The target was a DUF433 domain-containing protein from Haliscomenobacter, possibly one domain of the full protein.

Target sequence: MSTAALSIDNRIVTDQGILGGQPHIAQRRIRVKDIVQWYDLLKMDADEIAAAYDLELADIFAALAYYYHYRVALQEVWEKEELLVEELRKDMPSKIKRVVDGAN

Starting minibinder, 94 residues: NKKKEVTAEEALIILDDLIDDYLYLVKKADDDGGDAEDIYRIDLILDVWWKELLEVNIKSEYRNFLIKVLAKMRNGKPVEHYSSEFAKKFGLDN

The predicted pose of the binder on its target:
């Protein structure tokens, strides 16, 4: 079974080989992780996210409900992915920081 | 010392560089067959850029614009127009 739907009208899905298997908005490459980061970290409200990313409010609340239901398991997966991201950062020169520091 | 705040001009330079790098990565992945592993590597690179944008001293309006473009990249949407859109929105070009 490559897809599991646990939300209203199957809005949140997982697919093997898509976004590392992370839960995402059906037919979009917008992860539950993305919505949680925009909502909790960037402090965007649901209306702002919906307008910015052409999503329905139902998509956003489905993603947040999914996150809070599976919070511990998701945080563990995200922590492991964070290690991959940090390892990749060590191997990449940062163009963002080069512009900021003025050492081009 | 406080980090220097990123100017609108510098944010545009960053955006131009990210768009160019992204388009190169997508073309390279497509030339290599476009398999899921190549796409996931691009997704990880987008997460690297995301984290770096959170670490620089940049006004939230510029940062949020750039983060939106990263999400458009991940979602496979066209991104080539965003440098011009940024410049127009923040008064950088006539």

The site combined a basic loop around target Arg29 and Arg31, a hydrophobic patch around Trp38, Leu42 and Tyr53, and a mixed charged and nonpolar stretch from Glu81 to Val100. Binder helix 2 ran across the site, helix 1 met the end of that stretch, and helix 3 covered the patch and loop. All structures and changes in binding came from computation, not measurement.

## Design 1: R74K

Binder Arg74 lay against target Leu19, near Arg31, and made a backbone hydrogen bond with Arg29. Lysine here was predicted to diminish binding. It formed a salt bridge with target Asp34 but lost the Leu19 and Arg29 contacts, which probably mattered more.

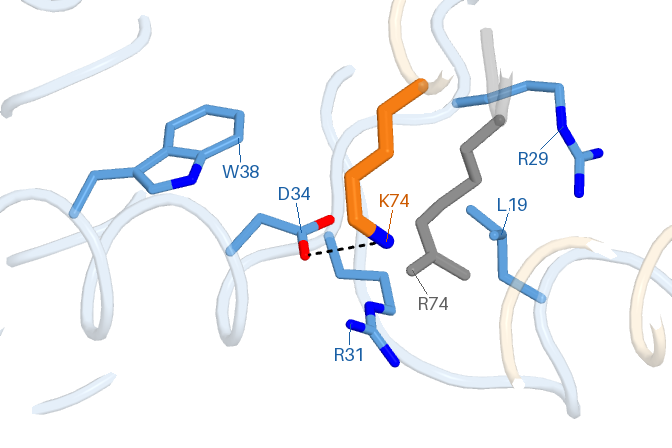
R74K, with the old side chain gray, the new one orange, and target Leu19, Arg29, Arg31 and Asp34 blue. Here and below, any dashes link polar atoms that lie close in one sampled model; the text follows the consensus of the predictions, so the two can differ.

## Design 2: D43P

Proline replaced binder Asp43, the salt-bridge partner of target Arg29. The design was predicted to bind far more weakly. Pro43 made no lasting contact, and binder Tyr40 lost its hydrogen bond to target Glu81. Besides removing a charge pair, proline may have distorted helix 2.

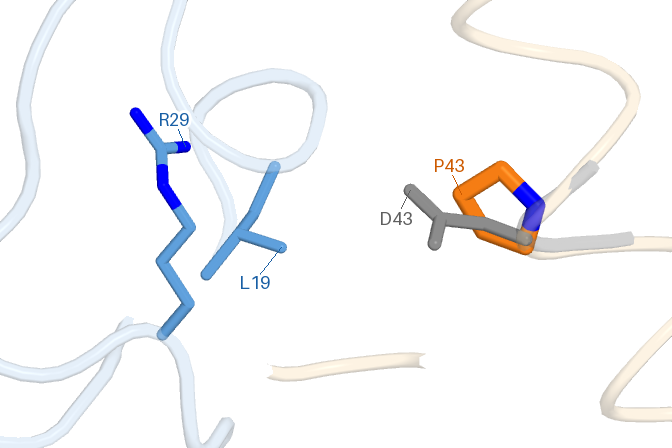
D43P beside target Leu19 and Arg29.

## Design 3: N64R

Binder Asn64, on helix 3, only grazed target Leu42. With arginine, predicted binding was about the same, and the starting design remained the current lead. Arg64 hydrogen-bonded to the Leu42 backbone and paired with target Glu48, gains perhaps offset by binder Leu18 losing contact with target Ile96.

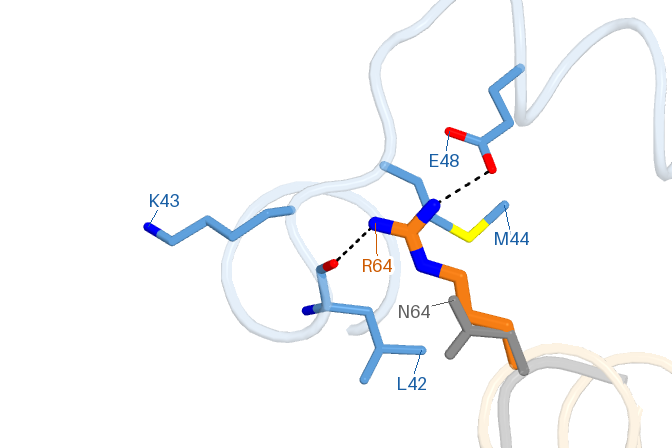
N64R with target Leu42, Lys43, Met44 and Glu48.

## Design 4: D17Y and W50F

Binder Asp17 brushed target Lys95 and Val99, while Trp50 rested on target Gln37, Trp38 and Leu42. Together the mutations were predicted to boost binding, and this design became the current lead. Tyr17 packed against Lys95 and Val99, and Phe50 against target Gln37 and Leu41. Either added nonpolar coverage or a better ring fit could explain the gain.

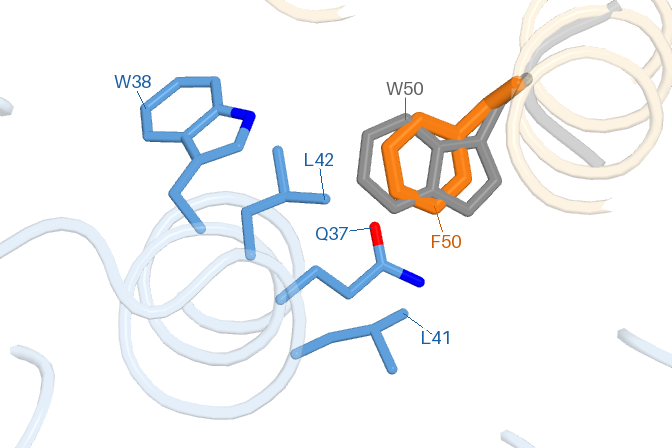
W50F among target Gln37, Trp38, Leu41 and Leu42.

## Design 5: S60K and N64R

Binder Ser60 had no stable target contact, and Asn64 still only skimmed target Leu42. This design was predicted to bind more tightly, so both mutations were carried forward. Lys60 found no partner, whereas Arg64 again engaged the target's Leu42 backbone and Glu48. The contacts did not establish why this pair helped when N64R alone had not.

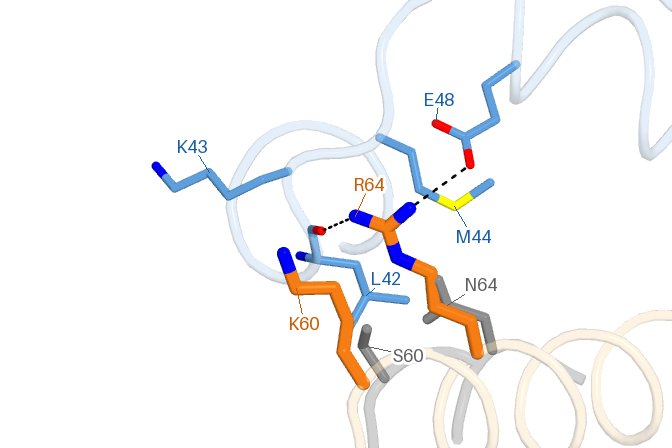
S60K and N64R, shown with target Leu42, Met44 and Glu48.

## Design 6: I45V and R64K

Binder Ile45 touched target Met92, and Arg64 held the target's Leu42 backbone and Glu48. The mutations were expected to make little difference and were not kept. Val45 contacted target Leu88 and Met92. Lys64 lost the backbone hydrogen bond but lay against target Met44 and kept the salt bridge, suggesting that either positive residue could serve.

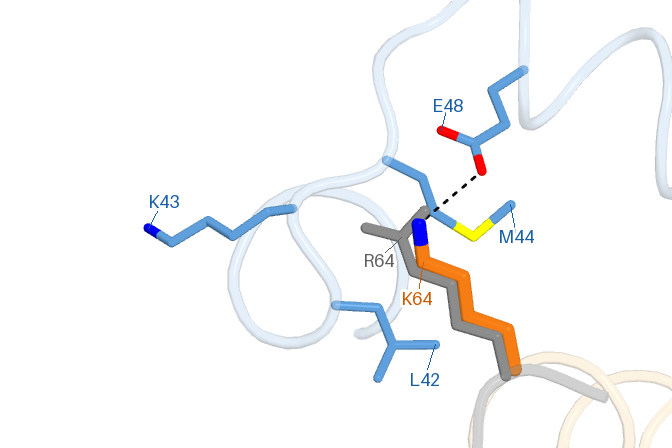
R64K near target Leu42, Met44 and Glu48.

## Design 7: F50W and L54K

Binder Phe50 sat against target Gln37 and Leu41, while Leu54 lightly touched target Leu41 and Leu42. The pair was expected to hurt binding. Trp50 traded Leu41 for Leu42, and Lys54 made no persistent contact. This fitted a preference for phenylalanine, although placing a charge beside two leucines could also have been costly.

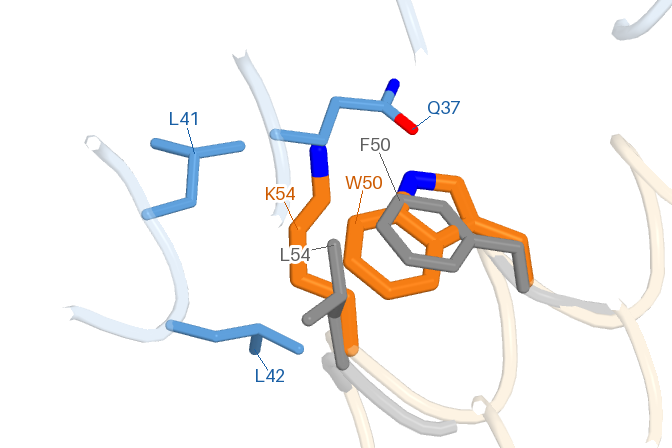
F50W and L54K with target Gln37, Leu41 and Leu42.

## Design 8: R64N

Binder Arg64, bonded to the target's Leu42 backbone and Glu48, was returned to asparagine. The reversion was predicted to weaken binding. Asn64 lost both interactions and scarcely reached Leu42. Because binder Lys60 stayed in place, this isolated a contribution from arginine in the current lead, probably through its reach and charge.

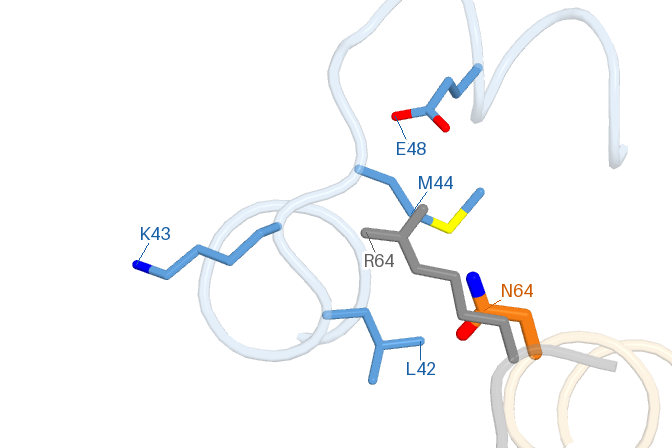
R64N beside target Leu42, Met44 and Glu48.

## Design 9: L44M and F50H

Binder Leu44 contacted target Glu81, and Phe50 contacted target Gln37 and Leu41. The design was predicted to bind more weakly. Met44 shifted to target Leu84 and Val85, His50 kept only Gln37, and binder Tyr40 lost its hydrogen bond to Glu81. The more polar ring may have suited Leu41 poorly, but neither mutation was tested alone.

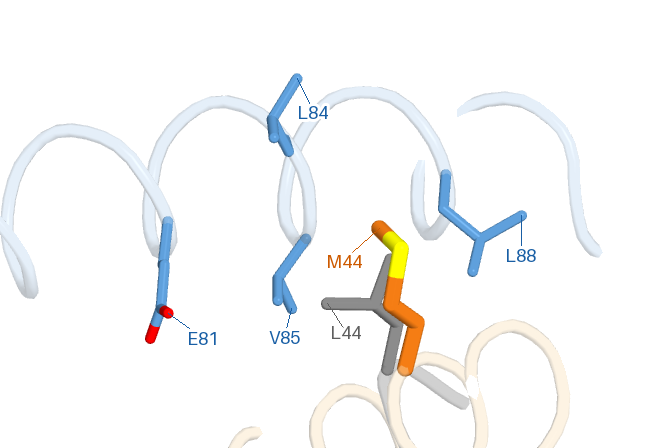
L44M among target Glu81, Leu84, Val85 and Leu88.

## Design 10: V48I and A71V

Binder Val48 nestled among target Val85, Leu88 and Arg89, and Ala71 against target Trp38 and Tyr53. Enlarging both was predicted to diminish binding. Each kept the same partners, so the contacts offered no clear explanation, though crowding was possible.

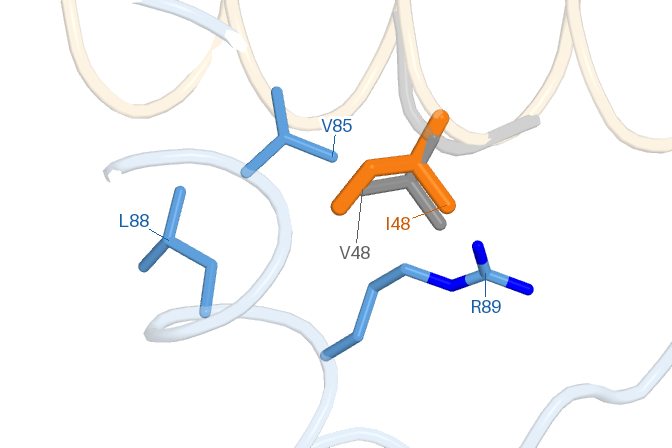
V48I with target Val85, Leu88 and Arg89.

## Design 11: F50Q

Glutamine replaced binder Phe50, whose ring met target Gln37 and Leu41. This mutation was expected to hurt. Gln50 hydrogen-bonded to Gln37 but lost Leu41, suggesting that a polar bond could not replace the ring's nonpolar packing.

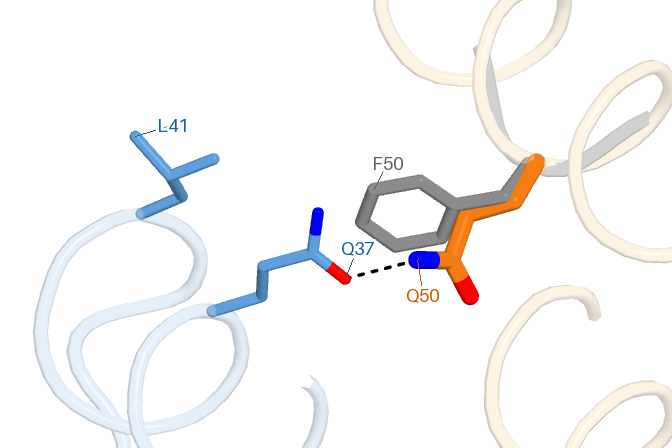
F50Q beside target Gln37 and Leu41.

## Design 12: K68R and A71E

Binder Lys68 leaned on target Tyr53, and Ala71 on target Trp38 and Tyr53. Predicted binding hardly moved, and the current lead stood. Arg68 added target Ala52, while Glu71 added target Ile30 and a salt bridge to Arg28. The cost of partly burying a charge may have cancelled these gains.

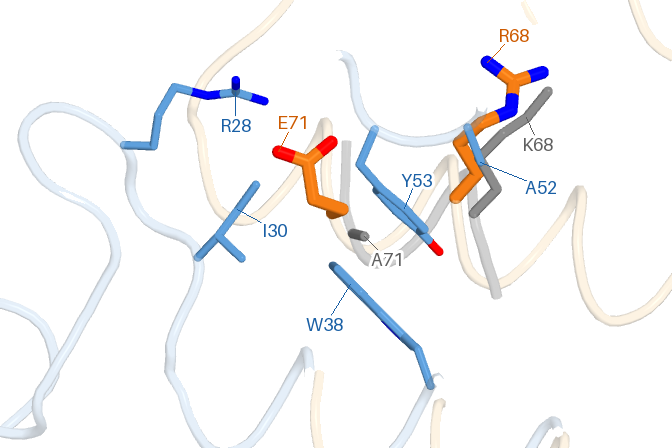
K68R and A71E with target Arg28, Ile30, Trp38, Ala52 and Tyr53.

## Design 13: I45T and L53R

Binder Ile45 and Leu53 made nonpolar contacts with target Met92 and Ile96, respectively. The mutations were predicted to diminish binding sharply. The complex could not be modelled reliably, leaving the new contacts unknown. Putting polar side chains at two hydrophobic contacts plausibly undermined the docking of helix 2.

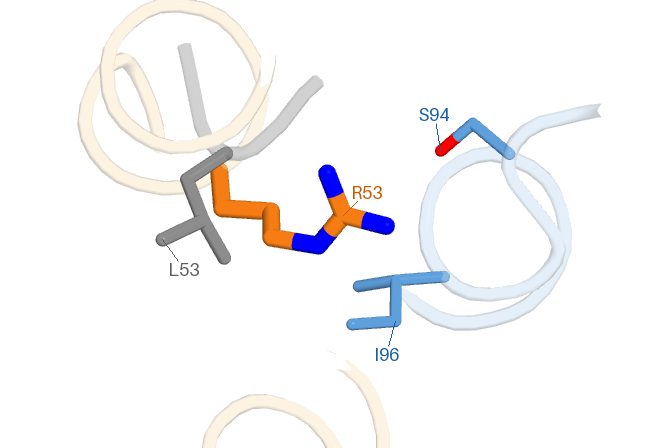
L53R with target Ser94 and Ile96.

## Design 14: V56L and N75Y

Binder Val56, in a loop, touched target Val100, and Asn75 hydrogen-bonded to the backbone of target Arg29. Weaker binding was predicted for the pair. Leu56 moved to target Ile96, while Tyr75 lay along target Arg28 and Arg29 and hydrogen-bonded to Arg28. Losing either the backbone bond or the Val100 contact may have been responsible.

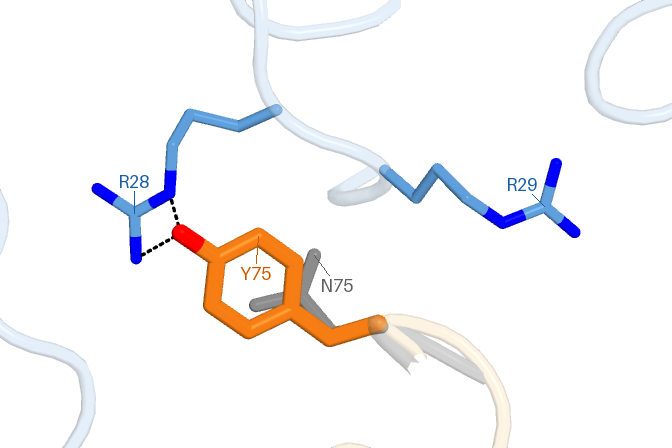
N75Y beside target Arg28 and Arg29.

## Design 15: R41F and R64K

Binder Arg41 just reached target Leu88, and Arg64 engaged the target's Leu42 backbone and Glu48. The mutations were expected neither to help nor to hurt, and were not retained. Phe41 settled against Leu88, and Lys64 again touched target Met44 and paired with Glu48. The added packing apparently offered little, or balanced the lost hydrogen bond.

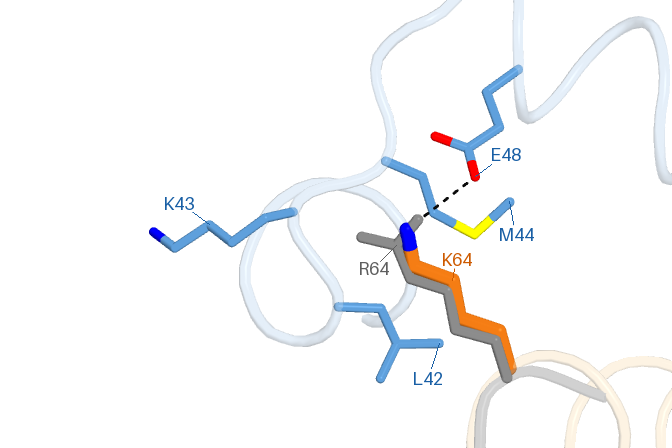
R64K with target Leu42, Lys43, Met44 and Glu48.

## Design 16: V6I and R74E

Binder Val6 touched target Val100. Binder Arg74 contacted target Leu19 and Arg29, sat near Arg31 and, in the current lead, paired with Asp34. The design was predicted to bind much more weakly. Ile6 kept Val100, while Glu74 paired with Arg31 but lay close to Asp34. Repulsion from that aspartate was a plausible cause, though V6I could have contributed.

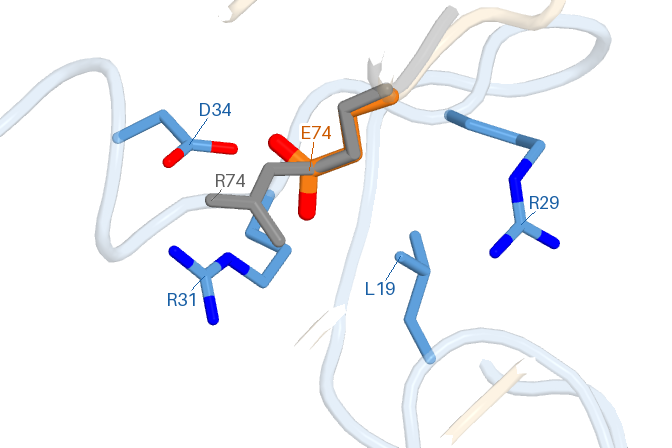
R74E among target Leu19, Arg29, Arg31 and Asp34.

## Design 17: N75E

Glutamate replaced binder Asn75, which hydrogen-bonded to the backbone of target Arg29. The mutation was predicted to boost binding greatly, and this design became the current lead. Glu75 preserved that bond, formed a salt bridge with target Arg28, and packed against Arg29 and Ile30. It probably suited the basic loop by adding a complementary charge without sacrificing the existing bond.

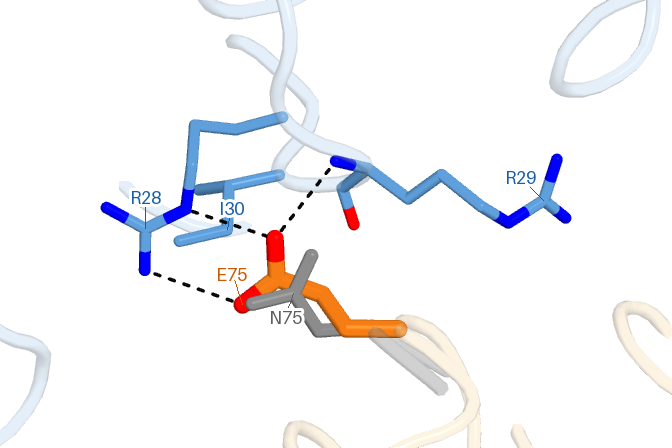
N75E with target Arg28, Arg29 and Ile30.

## Design 18: V48S

Binder Val48 lay against target Val85, Leu88 and Arg89. Serine left predicted binding essentially unchanged and was not adopted. Ser48 kept only Arg89, now with a hydrogen bond, and binder Lys51 and Glu55 each lost a salt bridge. The new bond and added packing elsewhere may have compensated.

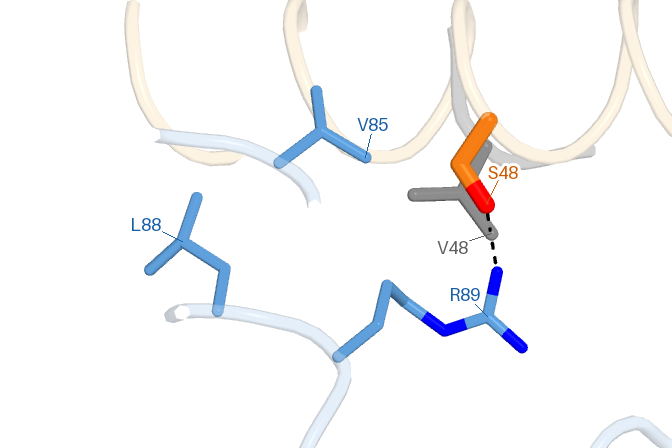
V48S beside target Val85, Leu88 and Arg89.

## Design 19: V6Y and A71L

Binder Val6 now only grazed target Val100, while Ala71 rested on target Trp38 and Tyr53. These mutations were expected to hurt substantially. Tyr6 hydrogen-bonded to the backbone of target Ile96, and binder Val56 lost Val100. Leu71 gained target Ile30 as binder Glu75 lost it. Either larger side chain may have displaced a useful neighbour.

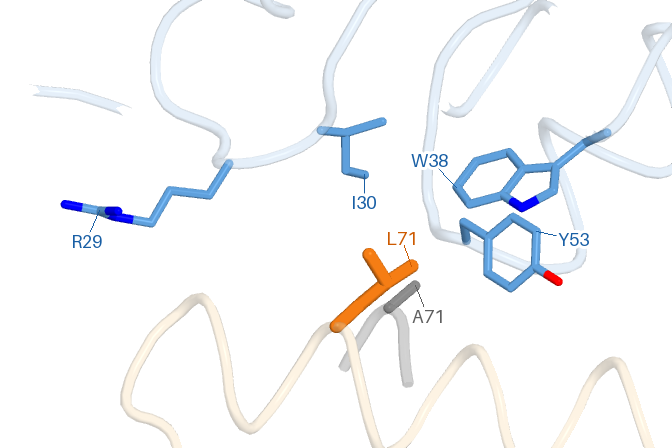
A71L among target Arg29, Ile30, Trp38 and Tyr53.

## Final design

Design 17 was the best overall, carrying D17Y, W50F, S60K, N64R and N75E. It was predicted to bind far more tightly than the start, with a confidently modelled interface.

Final sequence: NKKKEVTAEEALIILDYLIDDYLYLVKKADDDGGDAEDIYRIDLILDVWFKELLEVNIKKEYRRFLIKVLAKMREGKPVEHYSSEFAKKFGLDN

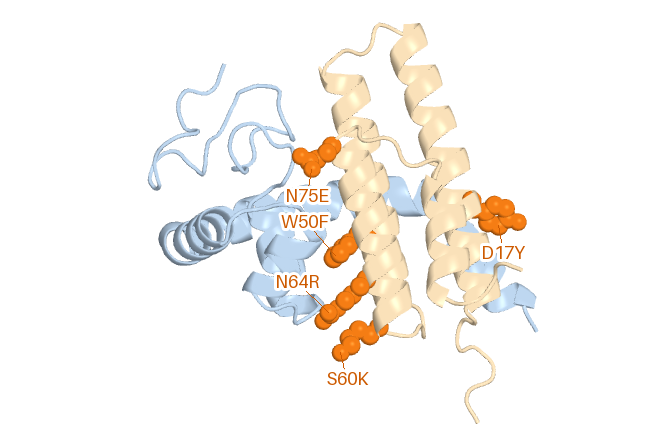
The final complex, with the target pale blue, the binder pale orange and side chains that differ from the start as orange spheres.

On binder helix 3, the predictions favored carefully placed charges. The clearest was Glu75, which paired with target Arg28 while holding the Arg29 backbone. Arginine was preferred at binder position 74, near target Leu19 and Asp34, and a long positive side chain at position 64, within reach of target Glu48.

Along helix 2, they favored binder Phe50 against target Gln37 and Leu41. The best model also kept binder Asp43 and Asp47 opposite target Arg29 and Arg31, and nonpolar Ile45 and Leu53 against target Met92 and Ile96, while position 48 tolerated serine. On helix 1, binder Tyr17 covered target Lys95 and Val99, although its contribution, like that of binder Lys60, was never isolated.

The predictions argued against proline at binder position 43, polar replacements for Phe50, and lysine at 74. With less certainty, since the mutations came in pairs, they disfavored an acid at 74, polar residues at 45 and 53, and larger nonpolar residues at 71. Extra contacts alone often brought no predicted gain, especially when existing ones were lost in exchange.